The nanobody covers a mixed surface on a CGNR zinc finger domain protein from Actinomycetes: a helix bearing aspartates and a leucine, the loop that follows it, and a hydrophobic strand with its neighboring segments. All structures and binding effects described here are computed, and none has been measured.

Target sequence: MSNESIRLGWWWYPMDVLLDLLNSRPLINGEEQDALADPAEGRRWAREHGGDGSLAELTLLREARDALRDVARGKSSPAALGPLLEGVHQTPEITADGLRWTVVTPPHARLAVETVLAWAATEHNMPGRLRPCANDACQLFLLDRSRANRARWCSMAVCGNREKARRHYERTR

Starting nanobody: QVQLQESGGGLVQAGGSLRLSCAASGNISSLGIMGWYRQAPGKEREFVAAIFSFGLKIYADSVKGRFTISRDNAKNTVYLQMNSLKPEDTAVYYCASISHDYWGQGTQVTVSS

This is the structural model for those sequences.
């Protein structure tokens, strides 16, 4: 049985990077923004998220982001993420502290691969909780932590009027 | 598990200034999109300002030019500098990680005329 390795108590770190990556391309006042578009800014973004800051890494991050965004919006099958995991292996290692499993990636691919794996872990551990904002025009993603697992609106400045959406919801119930 | 704690609220005269702080604690390396919301008695909570991890800032029209959001990633802290305060700014102010759906408990701001 091929269970993905799930790191106990540490999977939050990859989820933080995943959400920041998904939200690196917002739509603000009708204009697309992209934190990864300028190479200097994008390489800084990668380093700030624990990457090596290489141009090759940035290229892989852009590809992973755009594929993950399409999958999370239901525009692509999860199978579209498969090529991003090409060459990825788990390798056992005996250390002074016992057995450790290590994810080995192609050069410069670690951060991008970790976001794809974080997405898979999120879908497994918190099914349906990572979703696009309910506003069709919004380019943001949220992790719904509410008990009822109901759709949540992002901020009103980025996503439109939360009060208008709330009043519409109440009228249709 | 992440906790957000606001501070810096209080009573201030109209035209005055306050600086709110939001300290994050817990095992998290990035808080994502951070923001401030406010809720006056009898009203719905409304958006005030947001800051993206890469520095893009967004303000509600009602506070543009008077409020400034900023962040200090080394201290895991987000700030709201509020200038030229008006009685209409009276509310409980909440800090949030918008993308992660974490919320603080709120701090009261009261602007007297």
């Amino acid at each position: 049985m091929s269970n993905e390795s799930i790191r106990l108590g540490w999977w939050w770190y990859p989820m933080d990077v995943l959400l920041d990556l998904l939200n690196s391309r917002p739509l603000i006042n009708g204009e697309e923004q992209d934190a990864l578009a300028d190479p200097a800014e994008g390489r800084r973004w990668a380093r700030e998220h624990g990457g090596d800051g290489s141009l090759a890494e940035l290229t892989l991050l852009r590809e992973a982001r755009d594929a993950l965004r399409d999958v999370a919006r239901g525009k692509s099958s999860p199978a579209a993420l498969g090529p991003l995991l090409e060459g990825v292996h788990q390798t056992p290692e005996i250390t002074a502290d016992g057995l450790r499993w290590t994810v080995v990636t192609p050069p410069h691919a670690r951060l991008a691969v970790e976001t794809v794996l974080a997405w898979a872990a999120t879908e497994h551990n918190m099914p349906g909780r990572l979703r696009p904002c309910a506003n069709d025009a919004c380019q943001l993603f949220l992790l719904d932590r509410s008990r009822a697992n109901r759709a949540r609106w992002c901020s009103m400045a980025v996503c439109g009027n939360r009060e208008k959406a709330r009043r519409h919801y109440e009228r249709t119930r | 598990q992440v906790q957000l704690q606001e501070s810096g609220g209080g009573l201030v005269q109209a035209g005055g200034s306050l600086r709110l702080s939001c300290a994050a604690s817990g095992n998290i390396s990035s808080l994502g999109i951070m923001g401030w919301y406010r809720q006056a008695p009898g009203k719905e909570r409304e958006f005030v300002a947001a800051i993206f991890s890469f520095g893009l800032k967004i303000y509600a029209d009602s506070v543009k030019g008077r409020f400034t959001i900023s962040r200090d990633n080394a201290k895991n802290t987000v700030y709201l500098q509020m200038n030229s305060l008006k009685p209409e700014d009276t509310a409980v102010y909440y800090c949030a990680s918008i993308s992660h759906d974490y919320w603080g408990q709120g701090t009261q701001v009261t602007v007297s005329s």

Residues are numbered sequentially along each chain, not by an antibody scheme. In the starting model, CDR1 meets target Asp16, Asp20, Asn23 and Leu140, while CDR2 covers target Pro26 and Ile28. CDR3 runs beside target Leu143 and Arg145, and the framework rests on target Ser155 through Ala157. Each candidate is compared with the baseline, the best design up to that point.

The first candidate changes binder Gly32 to Ile, Ile33 to Arg and Phe52 to Trp, and it ranks far worse. In the baseline, Gly32 grazes target Asp20, Ile33 lies against target Asn23 and Leu140, and Phe52 covers target Pro26, Ile28 and Leu140. Added bulk or a charge beside the leucine could disrupt this patch, but the candidate has no reliable pose to confirm either idea.

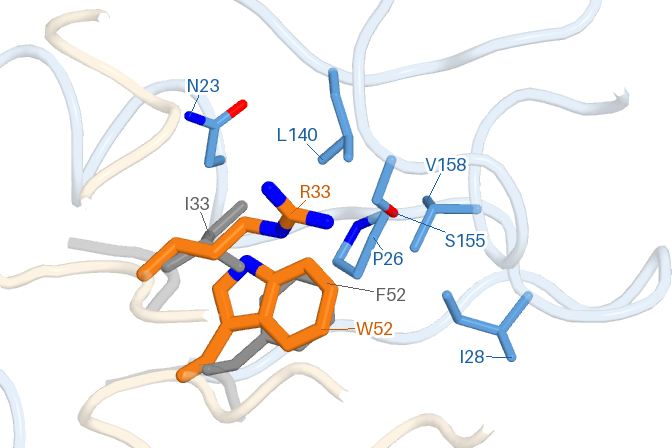
Phe52 to Trp and Ile33 to Arg are overlaid on the baseline pose, with old side chains gray, new ones orange, and target residues including Asn23, Pro26 and Leu140 blue. Dashes in these pictures mark polar contacts in a single prediction; only those that persist from model to model count as bonds in the text.

Changing Gly32 to Tyr, Phe52 to Thr and Ser99 to Tyr is predicted to destabilize the complex greatly. No dependable binding geometry emerges. Threonine probably cannot cover the hydrophobic patch as phenylalanine does, and the tyrosines may crowd their sites, including the backbone hydrogen bond from binder position 99 to target Leu143.

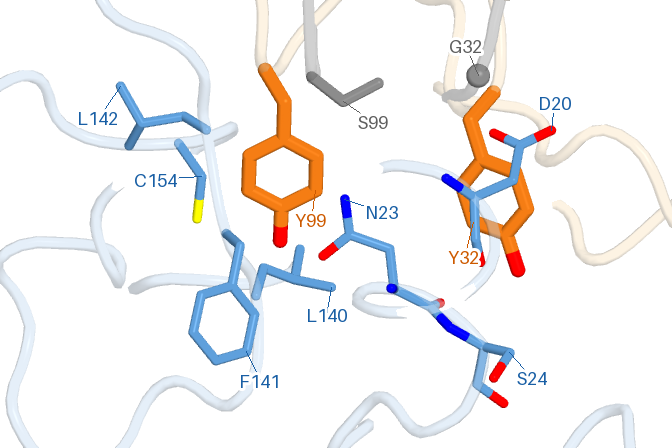
Ser99 to Tyr and Gly32 to Tyr are laid onto the baseline pose near target Asp20, Asn23 and Phe141.

With Leu56 to Ala, Ser99 to Arg and Asp101 to Ser, the design ranks far worse. The mutations shorten a side chain resting on target Ile28 and put a positive charge in the loop facing target Arg145. They also remove a possible repulsion from target Asp144, but with the pose uncertain, these effects cannot be weighed.

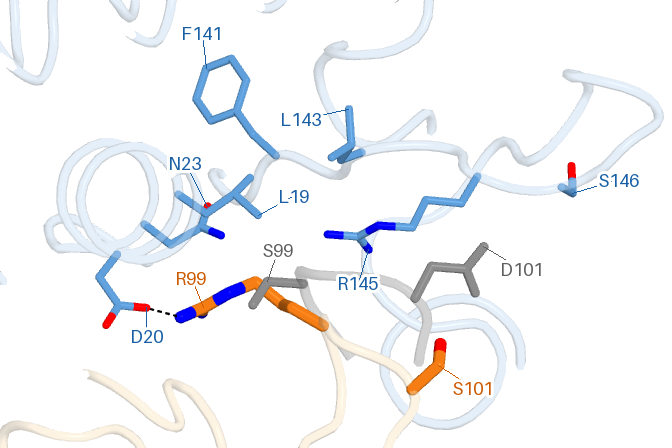
Ser99 to Arg and Asp101 to Ser appear with target Leu19, Leu143 and Arg145.

The single mutation Phe54 to Trp is predicted to stabilize the complex. Phenylalanine touches target Pro26 and Ala35; tryptophan keeps these and also reaches target Asn23, Ser24 and Trp45, suggesting that the larger ring fills available space. The hydrogen bond to target Asp20 passes from binder Ser30 to Ser53. Trp54 joins the baseline.

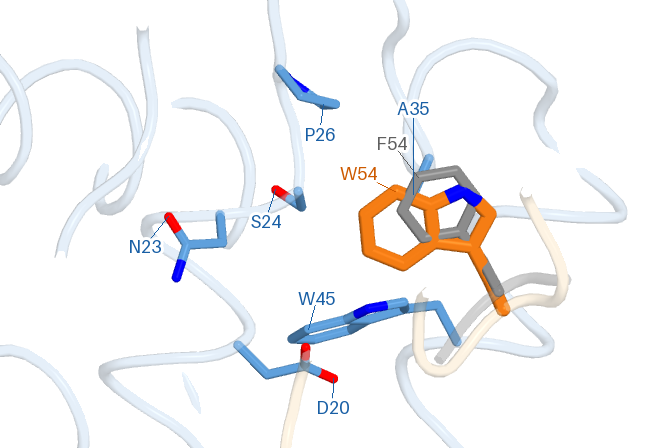
Phe54 to Trp is shown among target Asn23, Ser24, Pro26, Ala35 and Trp45.

Combining Phe52 to Trp, Ser53 to Thr and His100 to Tyr ranks better, and all are carried forward. Trp52 stays on target Pro26, trades target Ile28 and Leu140 for Met156, and hydrogen bonds to the backbone of target Asn23, which a phenyl ring cannot do. Thr53 keeps the bond to target Asp20 and adds packing there. Tyr100 retains target Leu19, gains target Met15 and Leu143, and bonds to the backbone of target Asp16, while losing the contacts with target Glu4 and Arg145. Any of these mutations could supply the gain, though Trp52 is evidently tolerated here despite its part in the first candidate.

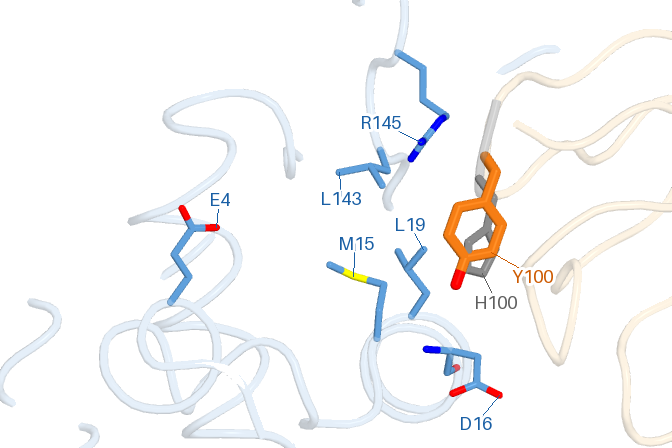
His100 to Tyr is shown with target Met15, Asp16, Leu19 and Leu143.

A candidate carrying Trp52 to Met, Ser99 to Gly and Tyr100 to Phe is expected to hurt binding badly. It removes the indole and hydroxyl groups suited to bonding with the target backbone, and glycine may loosen CDR3 where it pairs with target Leu143. The binder cannot be placed reliably, so these remain possibilities.

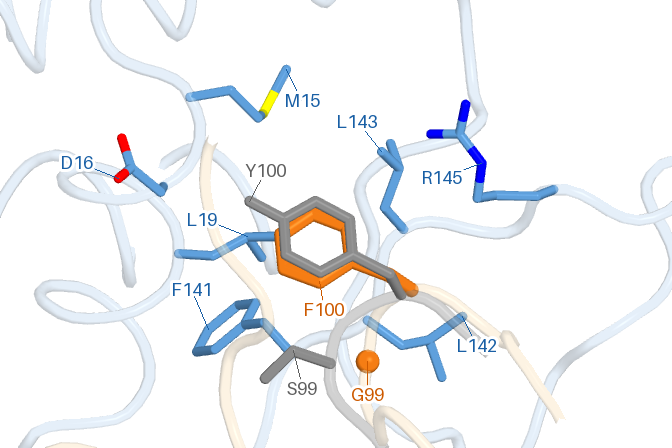
Tyr100 to Phe and Ser99 to Gly are superimposed on the baseline pose beside target Asp16, Leu19 and Leu143.

Ser29 to His, Ile58 to Phe and Tyr102 to Asp together rank worse. His29 loses serine's hydrogen bond to target Asp16, and Phe58 keeps target Ile28 while exchanging target Met156 for Val158. Asp102 forms a salt bridge with target Arg145, replacing tyrosine's hydrogen bond and packing. A new charge pair therefore does not guarantee a better candidate.

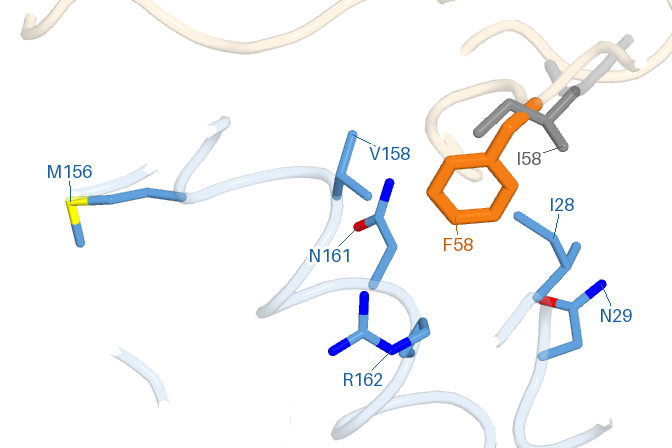
Ile58 to Phe is drawn with target Ile28, Met156 and Val158.

On its own, Thr53 to Ile is predicted to destabilize the complex. Isoleucine has no hydroxyl to offer target Asp20 and only brushes it, so the lost hydrogen bond is a likely cause. Elsewhere, binder Ile58 gains target Val158, and binder Trp103 loses target Ser155.

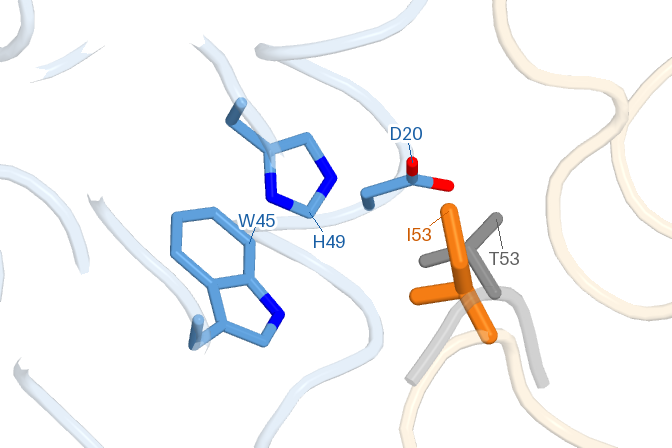
Thr53 to Ile appears beside target Asp20, Trp45 and His49.

Mutating Ala50 to Glu ranks far worse. The small alanine sits against target Met156, where a longer, charged side chain probably lacks both room and water. The candidate yields no trustworthy pose in which to check this.

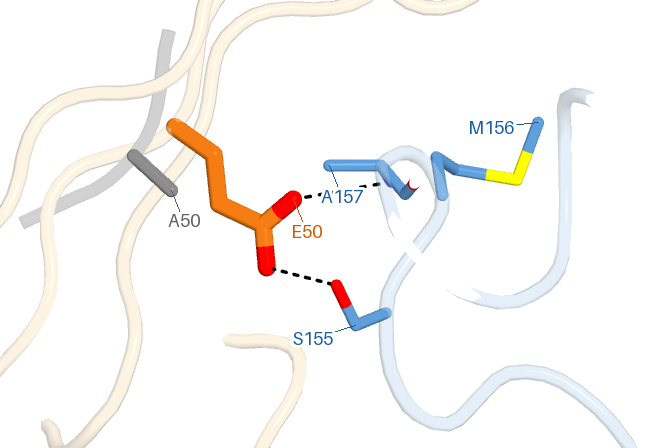
Ala50 to Glu is shown with target Ser155, Met156 and Ala157.

The combination of Ser29 to His, Ser99 to Thr and Asp101 to Gly is expected to help, and it becomes the baseline. Thr99 preserves the backbone hydrogen bond with target Leu143 and adds packing against target Leu19, plausibly through its extra methyl group. Asp101 has only glancing contacts by this stage, and glycine makes no lasting ones. His29 again gives up the bond to target Asp16, and binder Trp103 leaves target Ser155. The new packing is an appealing explanation, but no candidate isolates it.

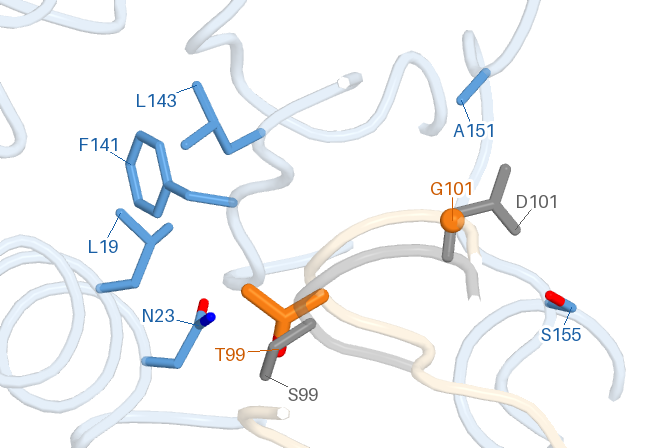
Ser99 to Thr and Asp101 to Gly are drawn with target Leu19, Leu143 and Ser155.

Introducing Ile33 to Ser, Leu56 to Ile and Thr99 to Ile gives a design that ranks far worse. Serine may be too small and polar to replace isoleucine against target Asn23 and Leu140, while the other mutations reshape side chains touching target Ile28 and Leu19. Without a credible pose, the cause stays open.

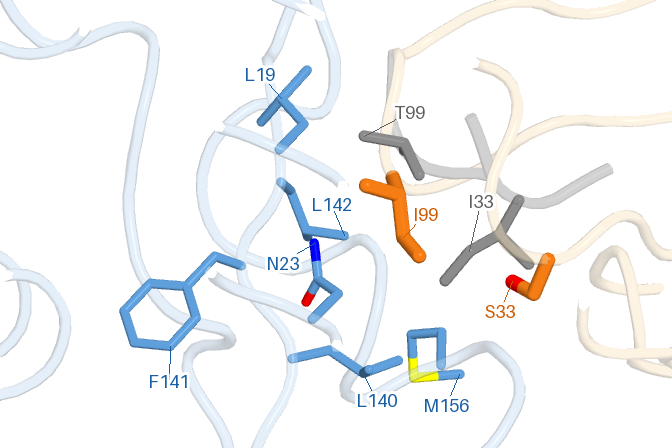
Thr99 to Ile and Ile33 to Ser appear among target Leu19, Asn23 and Leu140.

Trp52 to Met, Thr99 to Gln and Tyr100 to His are jointly predicted to destabilize the complex severely. Met52 keeps target Pro26 but loses target Leu140 and the bond to the Asn23 backbone. His100 gives up target Leu143 and picks up target Glu4 and Asp16. Gln99 adds hydrogen bonds to target Asp20 and Asn23, yet the binder shifts, and its Thr53 and Trp54 leave target Asp20 as its Ser30 bonds there.

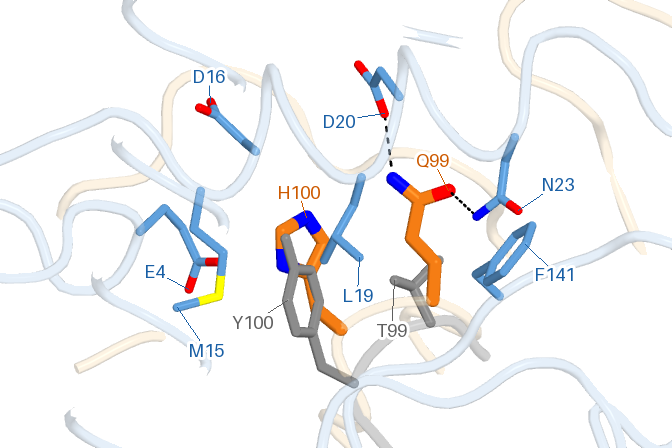
Tyr100 to His and Thr99 to Gln are shown with target Glu4, Asp16, Asp20 and Asn23.

Thr99 to Gln alone ranks worse. Glutamine retains target Leu19 and Leu143 and again bonds to target Asp20 and Asn23, while binder Thr53 and Trp54 again lose that aspartate. It seems to compete with existing interactions, at a cost that new contacts elsewhere do not repay. The milder decline suggests that Met52, His100 or both add to the previous candidate's loss.

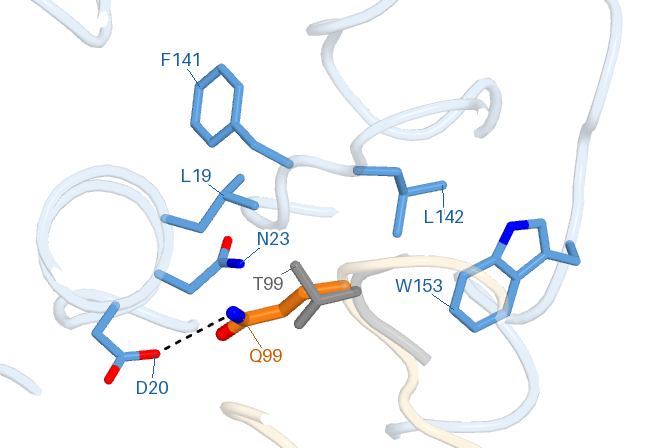
Thr99 to Gln is drawn beside target Leu19, Asp20 and Asn23.

The mutation Thr53 to Gln is expected to hurt greatly. Glutamine still touches target Asp20 but loses the hydrogen bond, while binder Trp54 gains target Asn23. Taken with the isoleucine result, this suggests that the site needs a short, well-placed hydroxyl. The contacts do not explain why glutamine costs so much.

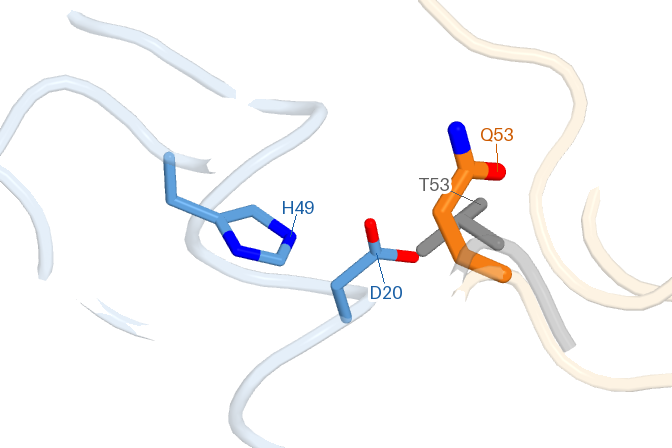
Thr53 to Gln appears with target Asp20 and His49.

A candidate with Gly32 to Lys, Leu56 to Phe and Tyr100 to Phe ranks far worse. Lysine near target Asp20 might seem complementary, but a glycine site may have no room for it. The other mutations enlarge the side chain on target Ile28 and strip the hydroxyl from the ring on target Leu19, Leu143 and Arg145. The pose is too uncertain to single out a cause.

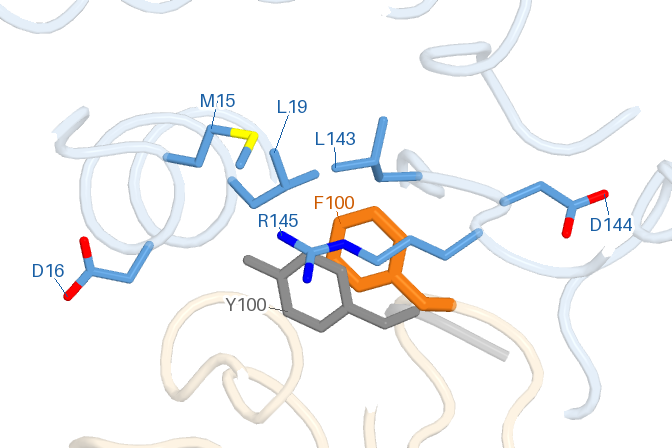
Tyr100 to Phe is overlaid on the baseline pose near target Leu19, Leu143 and Arg145.

The best design overall carries Ser29 to His, Phe52 to Trp, Ser53 to Thr, Phe54 to Trp, Ser99 to Thr, His100 to Tyr and Asp101 to Gly. It ranks far better than the start, and its interface is predicted with confidence.

Final sequence: QVQLQESGGGLVQAGGSLRLSCAASGNIHSLGIMGWYRQAPGKEREFVAAIWTWGLKIYADSVKGRFTISRDNAKNTVYLQMNSLKPEDTAVYYCASITYGYWGQGTQVTVSS

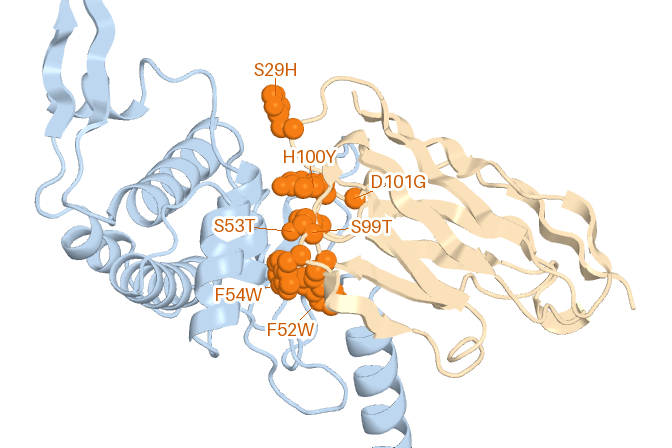
The final complex shows the target in pale blue and the binder in pale orange, with side chains that differ from the start as orange spheres.

Against this target, the predictions favor large aromatic side chains next to short hydroxyl-bearing ones. In CDR2, Trp54 spreads over target Ser24, Ala35 and Trp45, and is the only gain shown in isolation. Trp52 covers target Pro26 and Leu140 and bonds to the target's Asn23 backbone, while Thr53 bonds to target Asp20. In CDR3, compact Thr99 pairs its backbone with target Leu143 and touches target Leu19, Tyr100 covers the same leucines, and Tyr102 engages target Arg145. Hydrophobic binder residues complete the interface: Ile33 on target Leu140, Phe47 on target Met156 and Ala157, and Leu56 and Ile58 on target Ile28.

The predictions disfavor glutamate at binder position 50, loss of the short hydroxyl at 53, and glutamine at 99. Bulky replacements for binder Gly32, nonaromatic residues at 52 and changes to Leu56 also accompany poor rankings, although only in combination with other mutations. Overall, the models favor added packing that preserves the hydrogen bonds from binder position 53 to target Asp20 and from binder position 99 to target Leu143.